Scientist: A tyrosine on a helix sits amid this site on a DUF4417 domain-containing protein from Veillonellaceae. The binder is a nanobody, numbered sequentially along its chain.

Target: MNLWNMTNDRRTYLNLQYGRFHGVGKYDIPELKRQKIKLPEKWIGFNEVNTYKGECTQTGVHFFLDDYQFERIWNRPTVYVKQLSKFSLVATPDFSLYSDYPVAMQIWNHYRKQWLGTYWQTYGISVIPTVSWSNKNSFLWFFDGVPKDSPVILSTVGLGNNREAWKAFYEGWNAMKRCCHPSEVLIYKGKKSILFSRSR

Starting nanobody: QVQLQESGGGLVQPGGSLRLSCAASGSLSSLIAMGWYRQPPGKQREWVATITTKGRTNYADSVKGRFAISRDNAKNTVYLQMNDLKPEDTAVYYCNALTSRSLSWGQGTQVTVSS

Backbone model:
């Protein structure tokens, strides 16, 4: 084998320079390690981490924000490790799974969130997986890399009175319960109430 | 800037052991963590182990129980003790150091596990 070929694969813009983590499923999705997680009562959005003046060690960070408010974390993952490590729990980013987008882009967004979560775990950051879904086809791959019998976090913001949205939500909810058997489900209900409801 | 010098690579038989060293110098006041990655032949670089400045260690599942990362604070040196080596552990091993502003890499040391 030519040692020169082993050292010349320098793909630096897709985070491959930081390595590749153990993957599962058809699309080699990074698998989050199961952790003993203490669920904080206080939560802030990623957009507030640099200005937050409260007790970081008793506070969680969520990503229920518009994607543009956190895309930089994928582009420069090393920059945020120190700041995120101050918090007791960090949710994986909520990269959108739009059902009308190409499936490859939806799978890519799931890969990115799982990669970031596993990356943070290498630095000892406690991570809770953010779960969501687009349509029934996403059930084939979306729960890949989500640890079983562990807490998950999700959002019901945006469902409103839309009957079709609630139908899709319940189909994914049932698939998630069947696949992951979560120990707790934290539900983000919106900015006005940052109270997370626990529901098993 | 952080400079990293790896050593300790070589050829070893399956079941054998090696100890890699990575000496760090330069601007270390904002150091967060040091770690080891490896690049197997024809594959992408993959994470192996990390140690934080507070001594917390984390390992990839493929090496857990066989590899141990440690740090000598006085010498700013990180070690990777590799036991029960297997052919799939064959790779170039890279040390890295994460500071608050940057990530630095060593040039790598070859580990070959072969009968």
């Amino acid at each position: 084998m030519n040692l020169w070929n082993m050292t010349n694969d320098r793909r630096t813009y897709l985070n491959l320079q930081y390595g590749r983590f153990h993957g599962v499923g058809k699309y080699d999705i990074p698998e989050l390690k199961r952790q003993k997680i203490k669920l904080p009562e206080k939560w802030i959005g990623f957009n507030e981490v640099n200005t937050y003046k409260g007790e970081c060690t008793q506070t969680g960070v969520h990503f229920f924000l518009d994607d543009y408010q956190f895309e930089r974390i994928w582009n420069r993952p090393t920059v945020y490790v120190k700041q995120l490590s101050k918090f007791s729990l960090v949710a994986t980013p909520d990269f959108s799974l739009y059902s009308d987008y190409p499936v490859a882009m939806q799978i890519w967004n799931h890969y990115r969130k799982q990669w970031l979560g596993t990356y943070w775990q290498t630095y000892g950051i406690s991570v809770i997986p953010t779960v969501s879904w687009s349509n029934k086809n996403s059930f084939l791959w979306f729960f890949d890399g989500v640890p079983k019998d562990s807490p998950v976090i999700l959002s019901t913001v945006g469902l409103g009175n839309n009957r079709e949205a609630w139908k899709a939500f319940y189909e994914g909810w049932n698939a998630m319960k069947r696949c992951c058997h979560p120990s707790e489900v934290l539900i983000y209900k919106g900015k006005k109430s940052i109270l997370f409801s626990r529901s098993r | 800037q952080v400079q990293l010098q790896e050593s300790g690579g070589g050829l070893v038989q399956p079941g054998g052991s090696l100890r890699l060293s990575c000496a760090a110098s330069g601007s270390l006041s904002s150091l967060i963590a040091m770690g080891w990655y490896r690049q197997p032949p024809g594959k992408q670089r993959e994470w192996v182990a990390t140690i934080t400045t507070k001594g917390r260690t984390n390992y990839a599942d493929s090496v857990k129980g066989r590899f141990a990362i440690s740090r000598d604070n006085a010498k700013n040196t990180v070690y990777l003790q590799m036991n029960d080596l297997k052919p799939e552990d064959t790779a170039v091993y890279y040390c890295n150091a994460l500071t608050s502003r940057s990530l630095s890499w060593g040039q790598g040391t070859q580990v070959t596990v072969s009968s």

Colleague: That tyrosine is the target's Tyr123. However plausible they seem, all structures and outcomes here are computed, not measured.

Scientist: In the nanobody's CDR2, Thr50 touches target Thr122 and Tyr123 and hydrogen-bonds to the former's backbone, Thr52 grazes Tyr123, and Arg56 bonds to target Gly124's backbone. Is Thr50→Leu/Thr52→Trp/Arg56→Thr predicted to bind tighter, looser or the same?

Colleague: Much looser, with no reliable pose. Lost hydrogen bonds or added bulk could be responsible.

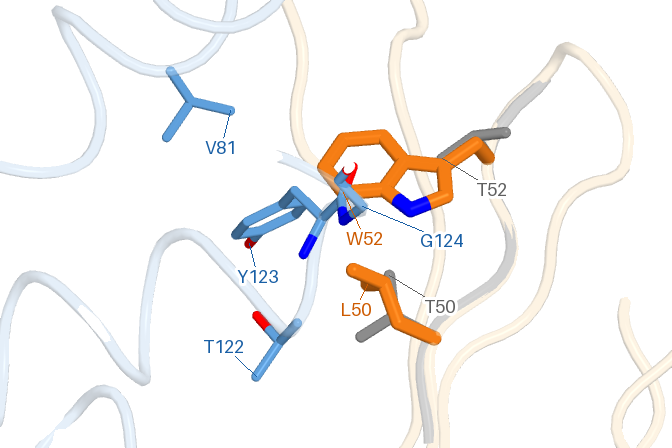
Thr50→Leu/Thr52→Trp overlaid on the earlier pose near target Thr122 and Tyr123, with old side chains gray, new ones orange and target residues blue. Dashes in these pictures mark polar contacts in a single prediction; the text follows the consensus of the predictions, so the two can differ.

Scientist: CDR2's Asn58 rests against target Thr122. Does Asn58→Gly compromise predicted recognition?

Colleague: Yes, and the docking becomes uncertain. Glycine may leave this stretch too flexible.

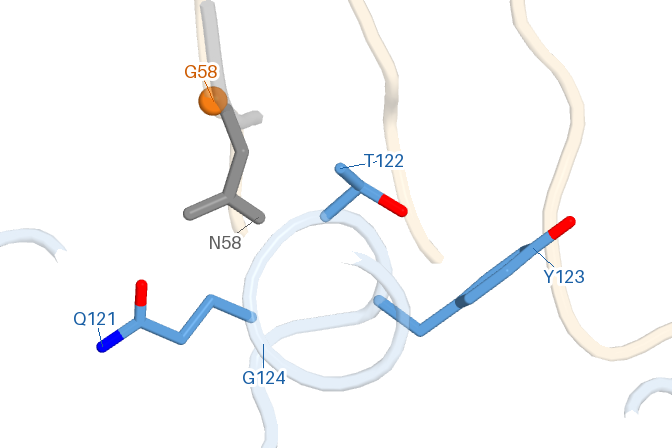
Asn58→Gly near target Thr122.

Scientist: CDR3's Leu98 contacts target Thr78, Val81 and Tyr123. Is modelled binding preserved, improved or reduced with Thr50→His/Arg56→Lys/Leu98→Pro?

Colleague: Greatly reduced, without a dependable pose. Histidine might crowd the interface and proline distort CDR3, but their effects aren't separated.

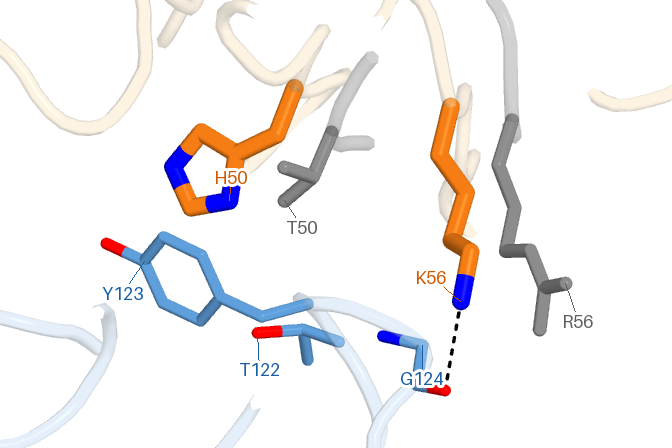
Thr50→His/Arg56→Lys near target Thr122, Tyr123 and Gly124.

Scientist: Will Arg56→Gln/Asn58→Asp, changing the contacts to target Gly124 and Thr122, let the binder engage more strongly?

Colleague: No, far less strongly by prediction, and its placement is unclear. Shifting CDR2 toward negative charge may sit badly beside the target's backbone carbonyls.

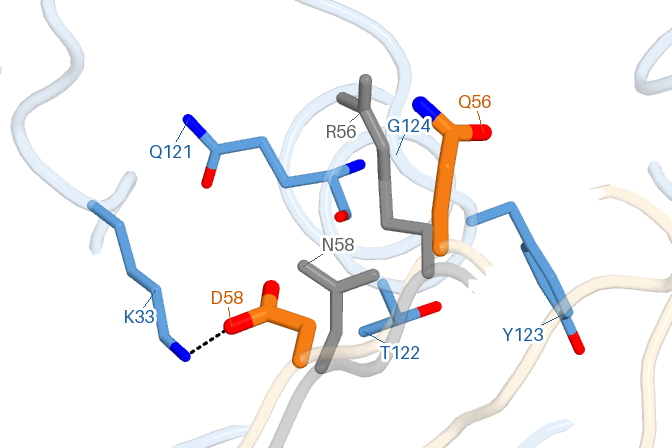
Arg56→Gln/Asn58→Asp near target Thr122 and Gly124.

Scientist: CDR1's Ile32 leans on target Lys82, while Thr52 skims Tyr123. Is Ile32→Leu/Thr52→His a stronger predicted binder than the running best, or a weaker one?

Colleague: A much weaker one, with no trustworthy pose. Both substitutions remove a β-branched side chain, which may have braced each loop.

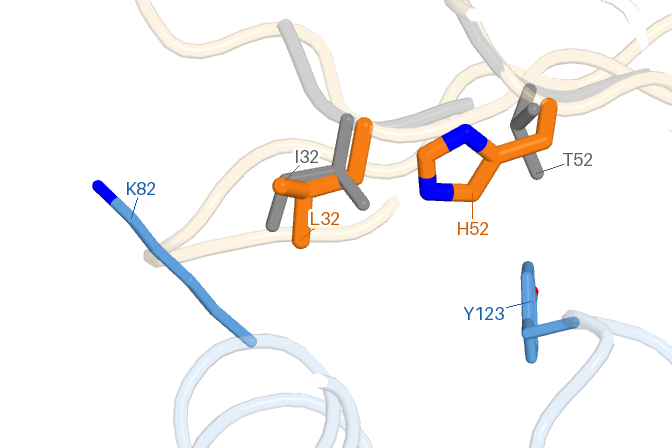
Ile32→Leu/Thr52→His near target Lys82 and Tyr123.

Scientist: CDR3's Ser100 just brushes target Lys82. True or false: Ser100→Asp is expected to favor binding.

Colleague: True. Asp100 forms a salt bridge with Lys82, probably turning a marginal contact into a useful charge pair. This mutant becomes the running best.

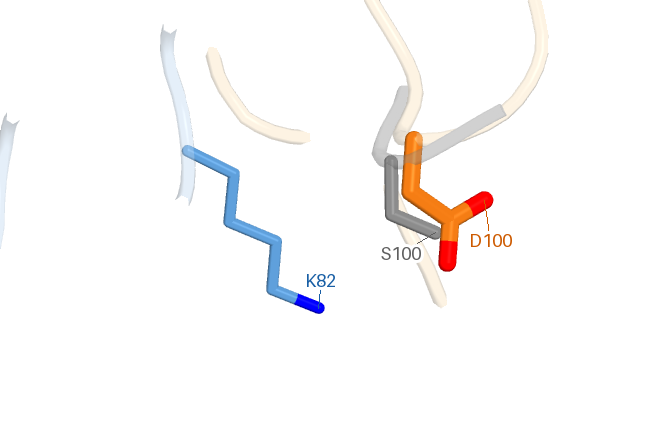
Ser100→Asp beside target Lys82.

Scientist: What is the computed verdict on Ile32→Val/Asn58→Val, at the contacts with target Lys82 and Thr122?

Colleague: Tighter, so both carry forward. Val32 still meets Lys82, Val58 lightly touches target Gln121 through Gly124, and framework Trp47 loses target Phe21. Those contacts don't explain the gain, though compact β-branched residues may steady the loops.

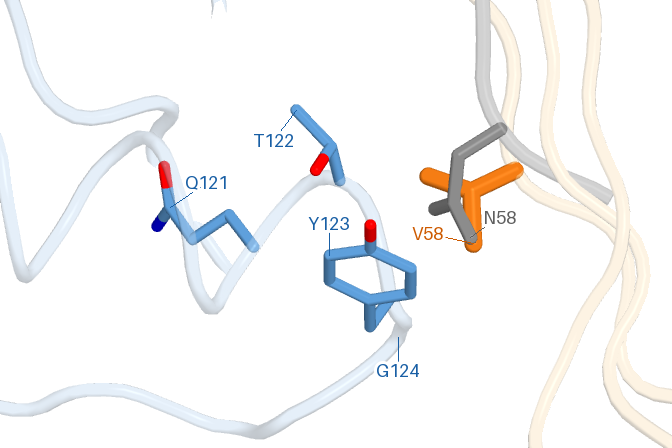
Asn58→Val near target Gln121 through Gly124.

Scientist: Thr52 starts out with only a glancing contact to target Tyr123. Does Thr52→Glu compromise recognition?

Colleague: Yes, severely, and the prediction settles on no convincing pose. Tryptophan and histidine also appear here in losing mutants, so space may be limited.

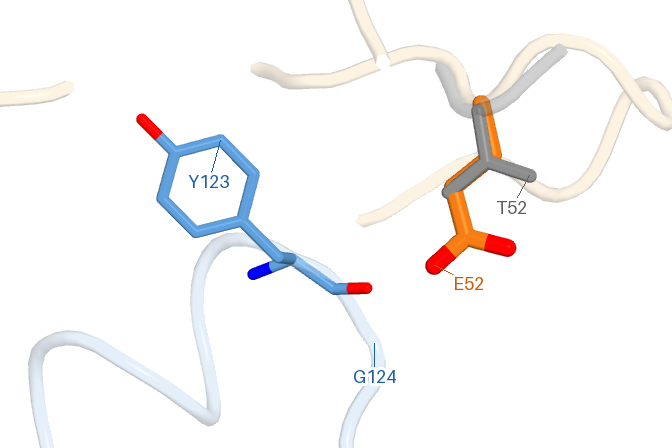
Thr52→Glu near target Tyr123 and Gly124.

Scientist: CDR1's Leu28 and CDR3's Thr99 and Arg101 make no lasting target contact. How does predicted binding fare after Leu28→Val/Thr99→Lys/Arg101→Lys?

Colleague: It improves, and all three join the running best. Lys101 lies against target Val79 and its backbone hydrogen-bonds to target Thr78, while Val28 and Lys99 stay uninvolved. Framework Arg45 regains a backbone bond with target Arg20, and Leu98 loses Thr78. CDR3 may be better seated, but no single substitution can take the credit.

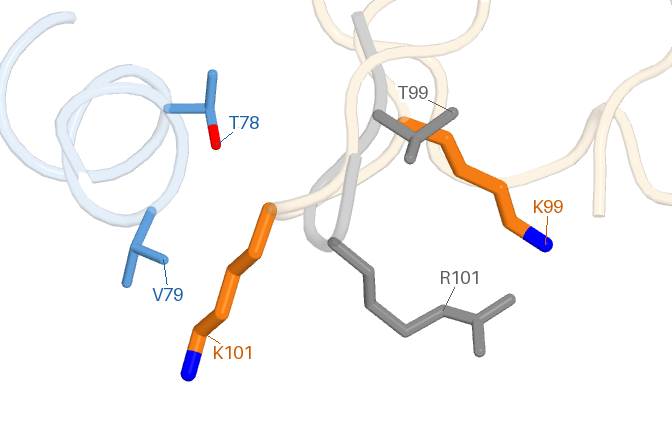
Thr99→Lys/Arg101→Lys near target Thr78 and Val79.

Scientist: Val32 and Asp100 hold target Lys82, and CDR3's Leu103 touches target Tyr18 and Thr78. Will Val32→Gln/Asp100→Trp/Leu103→Val strengthen engagement?

Colleague: No, it is predicted to be far weaker, with no credible pose. Tryptophan cannot make the salt bridge, and the other substitutions may erode hydrophobic packing.

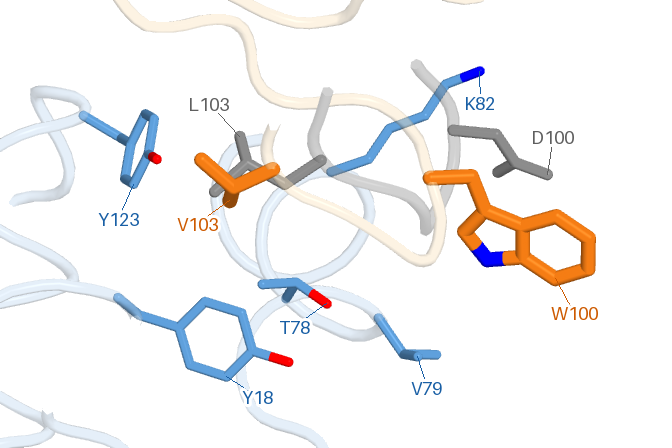
Asp100→Trp/Leu103→Val near target Tyr18, Thr78 and Lys82.

Scientist: CDR1's Ala33 touches target Tyr123, Arg56 bonds to target Gly124, and CDR3's Ser102 has no steady partner. Is Ala33→Gly/Arg56→Lys/Ser102→Thr stronger or weaker than the running best?

Colleague: Neither; predicted binding is about equal, so it isn't kept. Gly33 loses Tyr123, Thr52 settles against that ring, and Thr102 stays free. Lys56 preserves the bond and packing with Gly124, suggesting that another long, positive donor can serve.

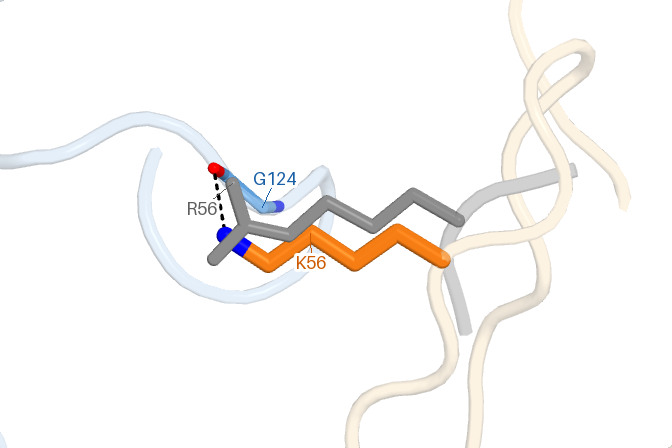
Arg56→Lys beside target Gly124.

Scientist: True or false: Val32→Leu/Ala33→His/Arg56→Ser, at the contacts with target Lys82, Tyr123 and Gly124, would favor modelled binding.

Colleague: False; it strongly disfavors it. His33 still meets Tyr123, but Leu32 and Ser56 lose their partners. Framework Gln44 and Trp47 pick up target Arg20 and Phe21, hinting that the bulky histidine may shift the nanobody.

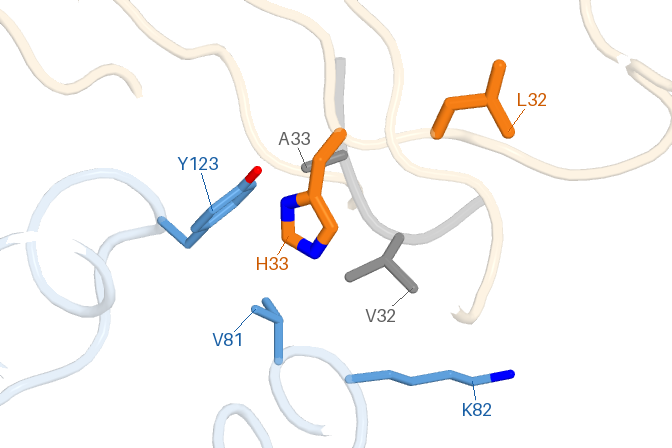
Val32→Leu/Ala33→His near target Lys82 and Tyr123.

Scientist: And the verdict on Ala33→Thr alone, against target Tyr123?

Colleague: Much looser, in the prediction. Thr33 keeps that contact and the backbone of binder Tyr59 bonds to target Lys33, but Val32 loses target Lys82. Even slight extra bulk seems to push CDR1 away.

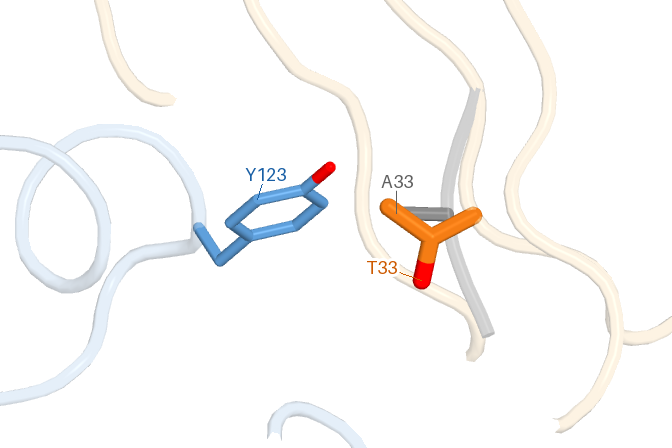
Ala33→Thr beside target Tyr123.

Scientist: Does Ala33→Gly/Arg56→Lys, facing target Tyr123 and Gly124, compromise recognition when Ser102 is left alone?

Colleague: No, predicted recognition is essentially unaffected. Again Gly33 gives up Tyr123 and Lys56 holds Gly124. Smallness seems to matter more at position 33 than the contact itself.

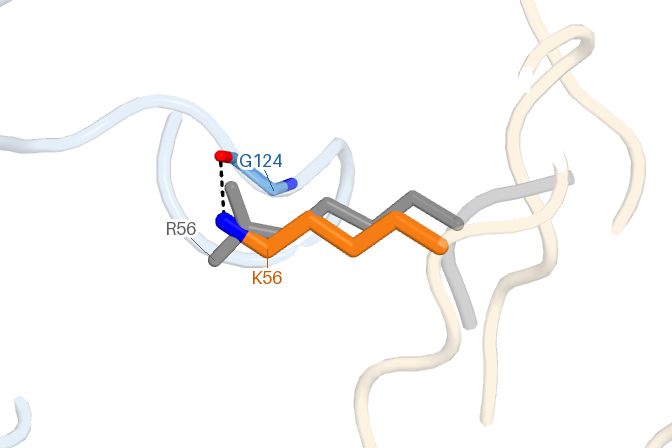
Arg56→Lys next to target Gly124.

Scientist: Neither CDR1's Leu31 nor Ser102 consistently touches the target. Is computed binding preserved, improved or reduced following Leu31→Met/Ser102→Thr?

Colleague: Preserved, and the running best stands. Neither new side chain finds a partner, which probably explains the tolerance.

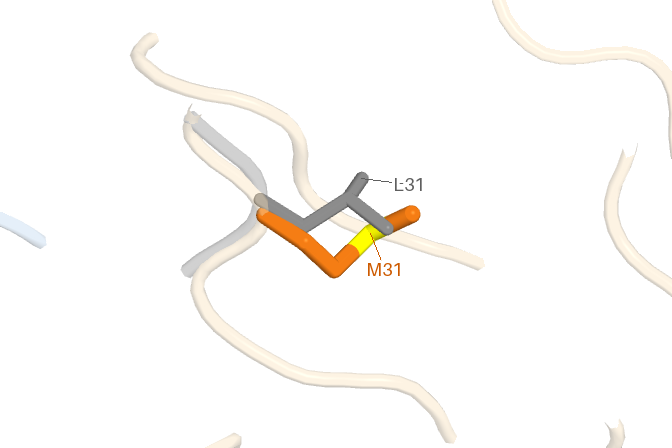
Leu31→Met, with no target residue close enough to draw.

Scientist: Thr50 bonds to target Thr122, Leu98 touches target Val81, and both flank Tyr123. Will Thr50→Leu/Leu98→Val engage the target more strongly?

Colleague: No, far less strongly, and the modelled pose is unreliable. Leucine lacks threonine's hydroxyl and valine has less reach, so either could undermine the grip around Tyr123.

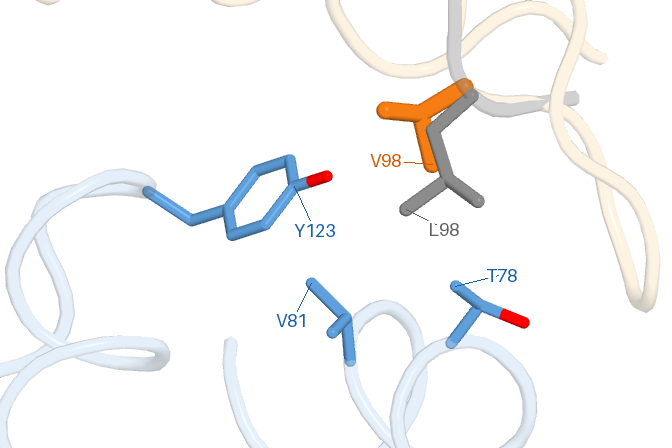
Leu98→Val overlaid on the earlier pose near target Val81 and Tyr123.

Scientist: Arg56 holds target Gly124, and Val58 skims the same stretch. Which describes Arg56→Asp/Val58→Leu: stronger than the running best, or weaker?

Colleague: Weaker, as predicted. Asp56 loses contact and Thr50 slips off target Tyr123, although Leu58 rests on Gly124 and binder Lys54 bonds to target Ser85's backbone. Aspartate's inability to donate a hydrogen bond to a carbonyl may contribute.

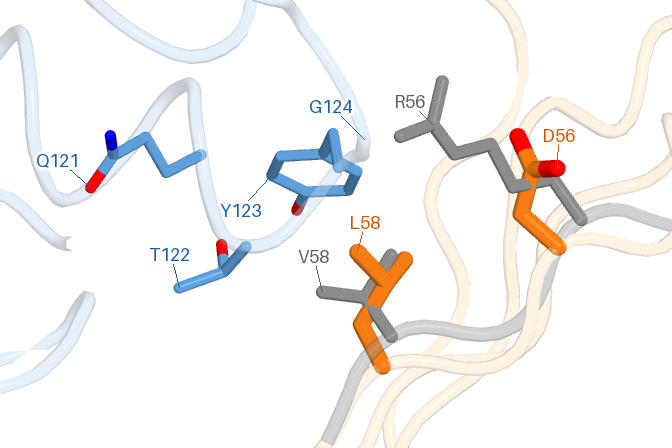
Arg56→Asp/Val58→Leu near target Gln121 through Gly124.

Scientist: CDR2's Thr57 has no stable target contact. True or false: Thr57→Ile is expected to favor binding.

Colleague: False; it makes little difference and isn't adopted. Ile57 also stays out of contact, presumably pointing away.

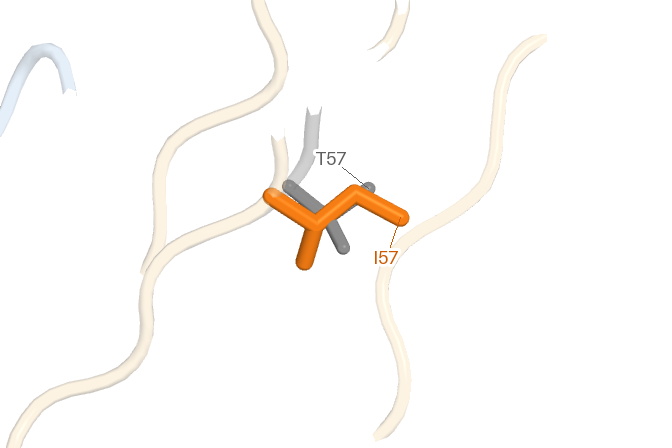
Thr57→Ile, with no target residue within drawing range.

Scientist: Which design comes out best overall?

Colleague: The one carrying Leu28→Val/Ile32→Val/Asn58→Val/Thr99→Lys/Ser100→Asp/Arg101→Lys. It has a confidently modelled interface and is predicted to bind far better than the start.

Its sequence: QVQLQESGGGLVQPGGSLRLSCAASGSVSSLVAMGWYRQPPGKQREWVATITTKGRTVYADSVKGRFAISRDNAKNTVYLQMNDLKPEDTAVYYCNALKDKSLSWGQGTQVTVSS

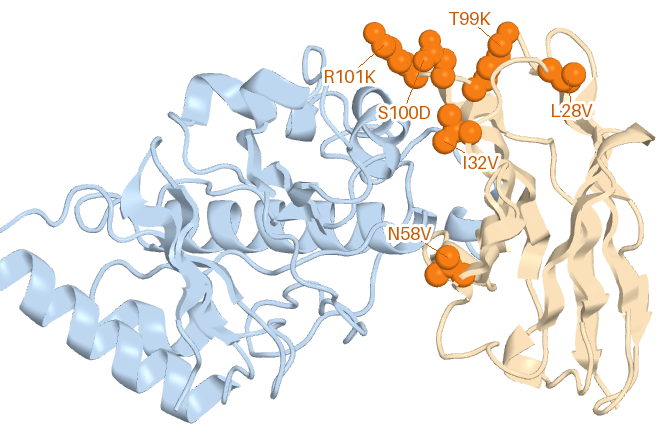
The final complex, target pale blue and binder pale orange, with side chains that differ from the start as orange spheres.

Scientist: So what does this target want from a binder?

Colleague: The predictions favor a close fit around target Tyr123: alanine or glycine at binder position 33, Thr50 bonding to the target's backbone, and hydrophobic Leu98. They favor Asp100 paired with target Lys82, with Val32 alongside, and arginine or lysine at 56 reaching target Gly124. The best design also has compact Val58, and Lys101 and Leu103 against the helix bearing target Thr78. Its framework contributes through Arg45 to target Arg20, Trp47 to target Thr122, and a salt bridge from Asp61 to target Lys33.

They disfavor threonine at 33, glutamate at 52 and glycine at 58. Larger residues at 50 or 52, leucine at 32, and short or acidic ones at 56 also look risky, though that evidence comes mostly from combined substitutions.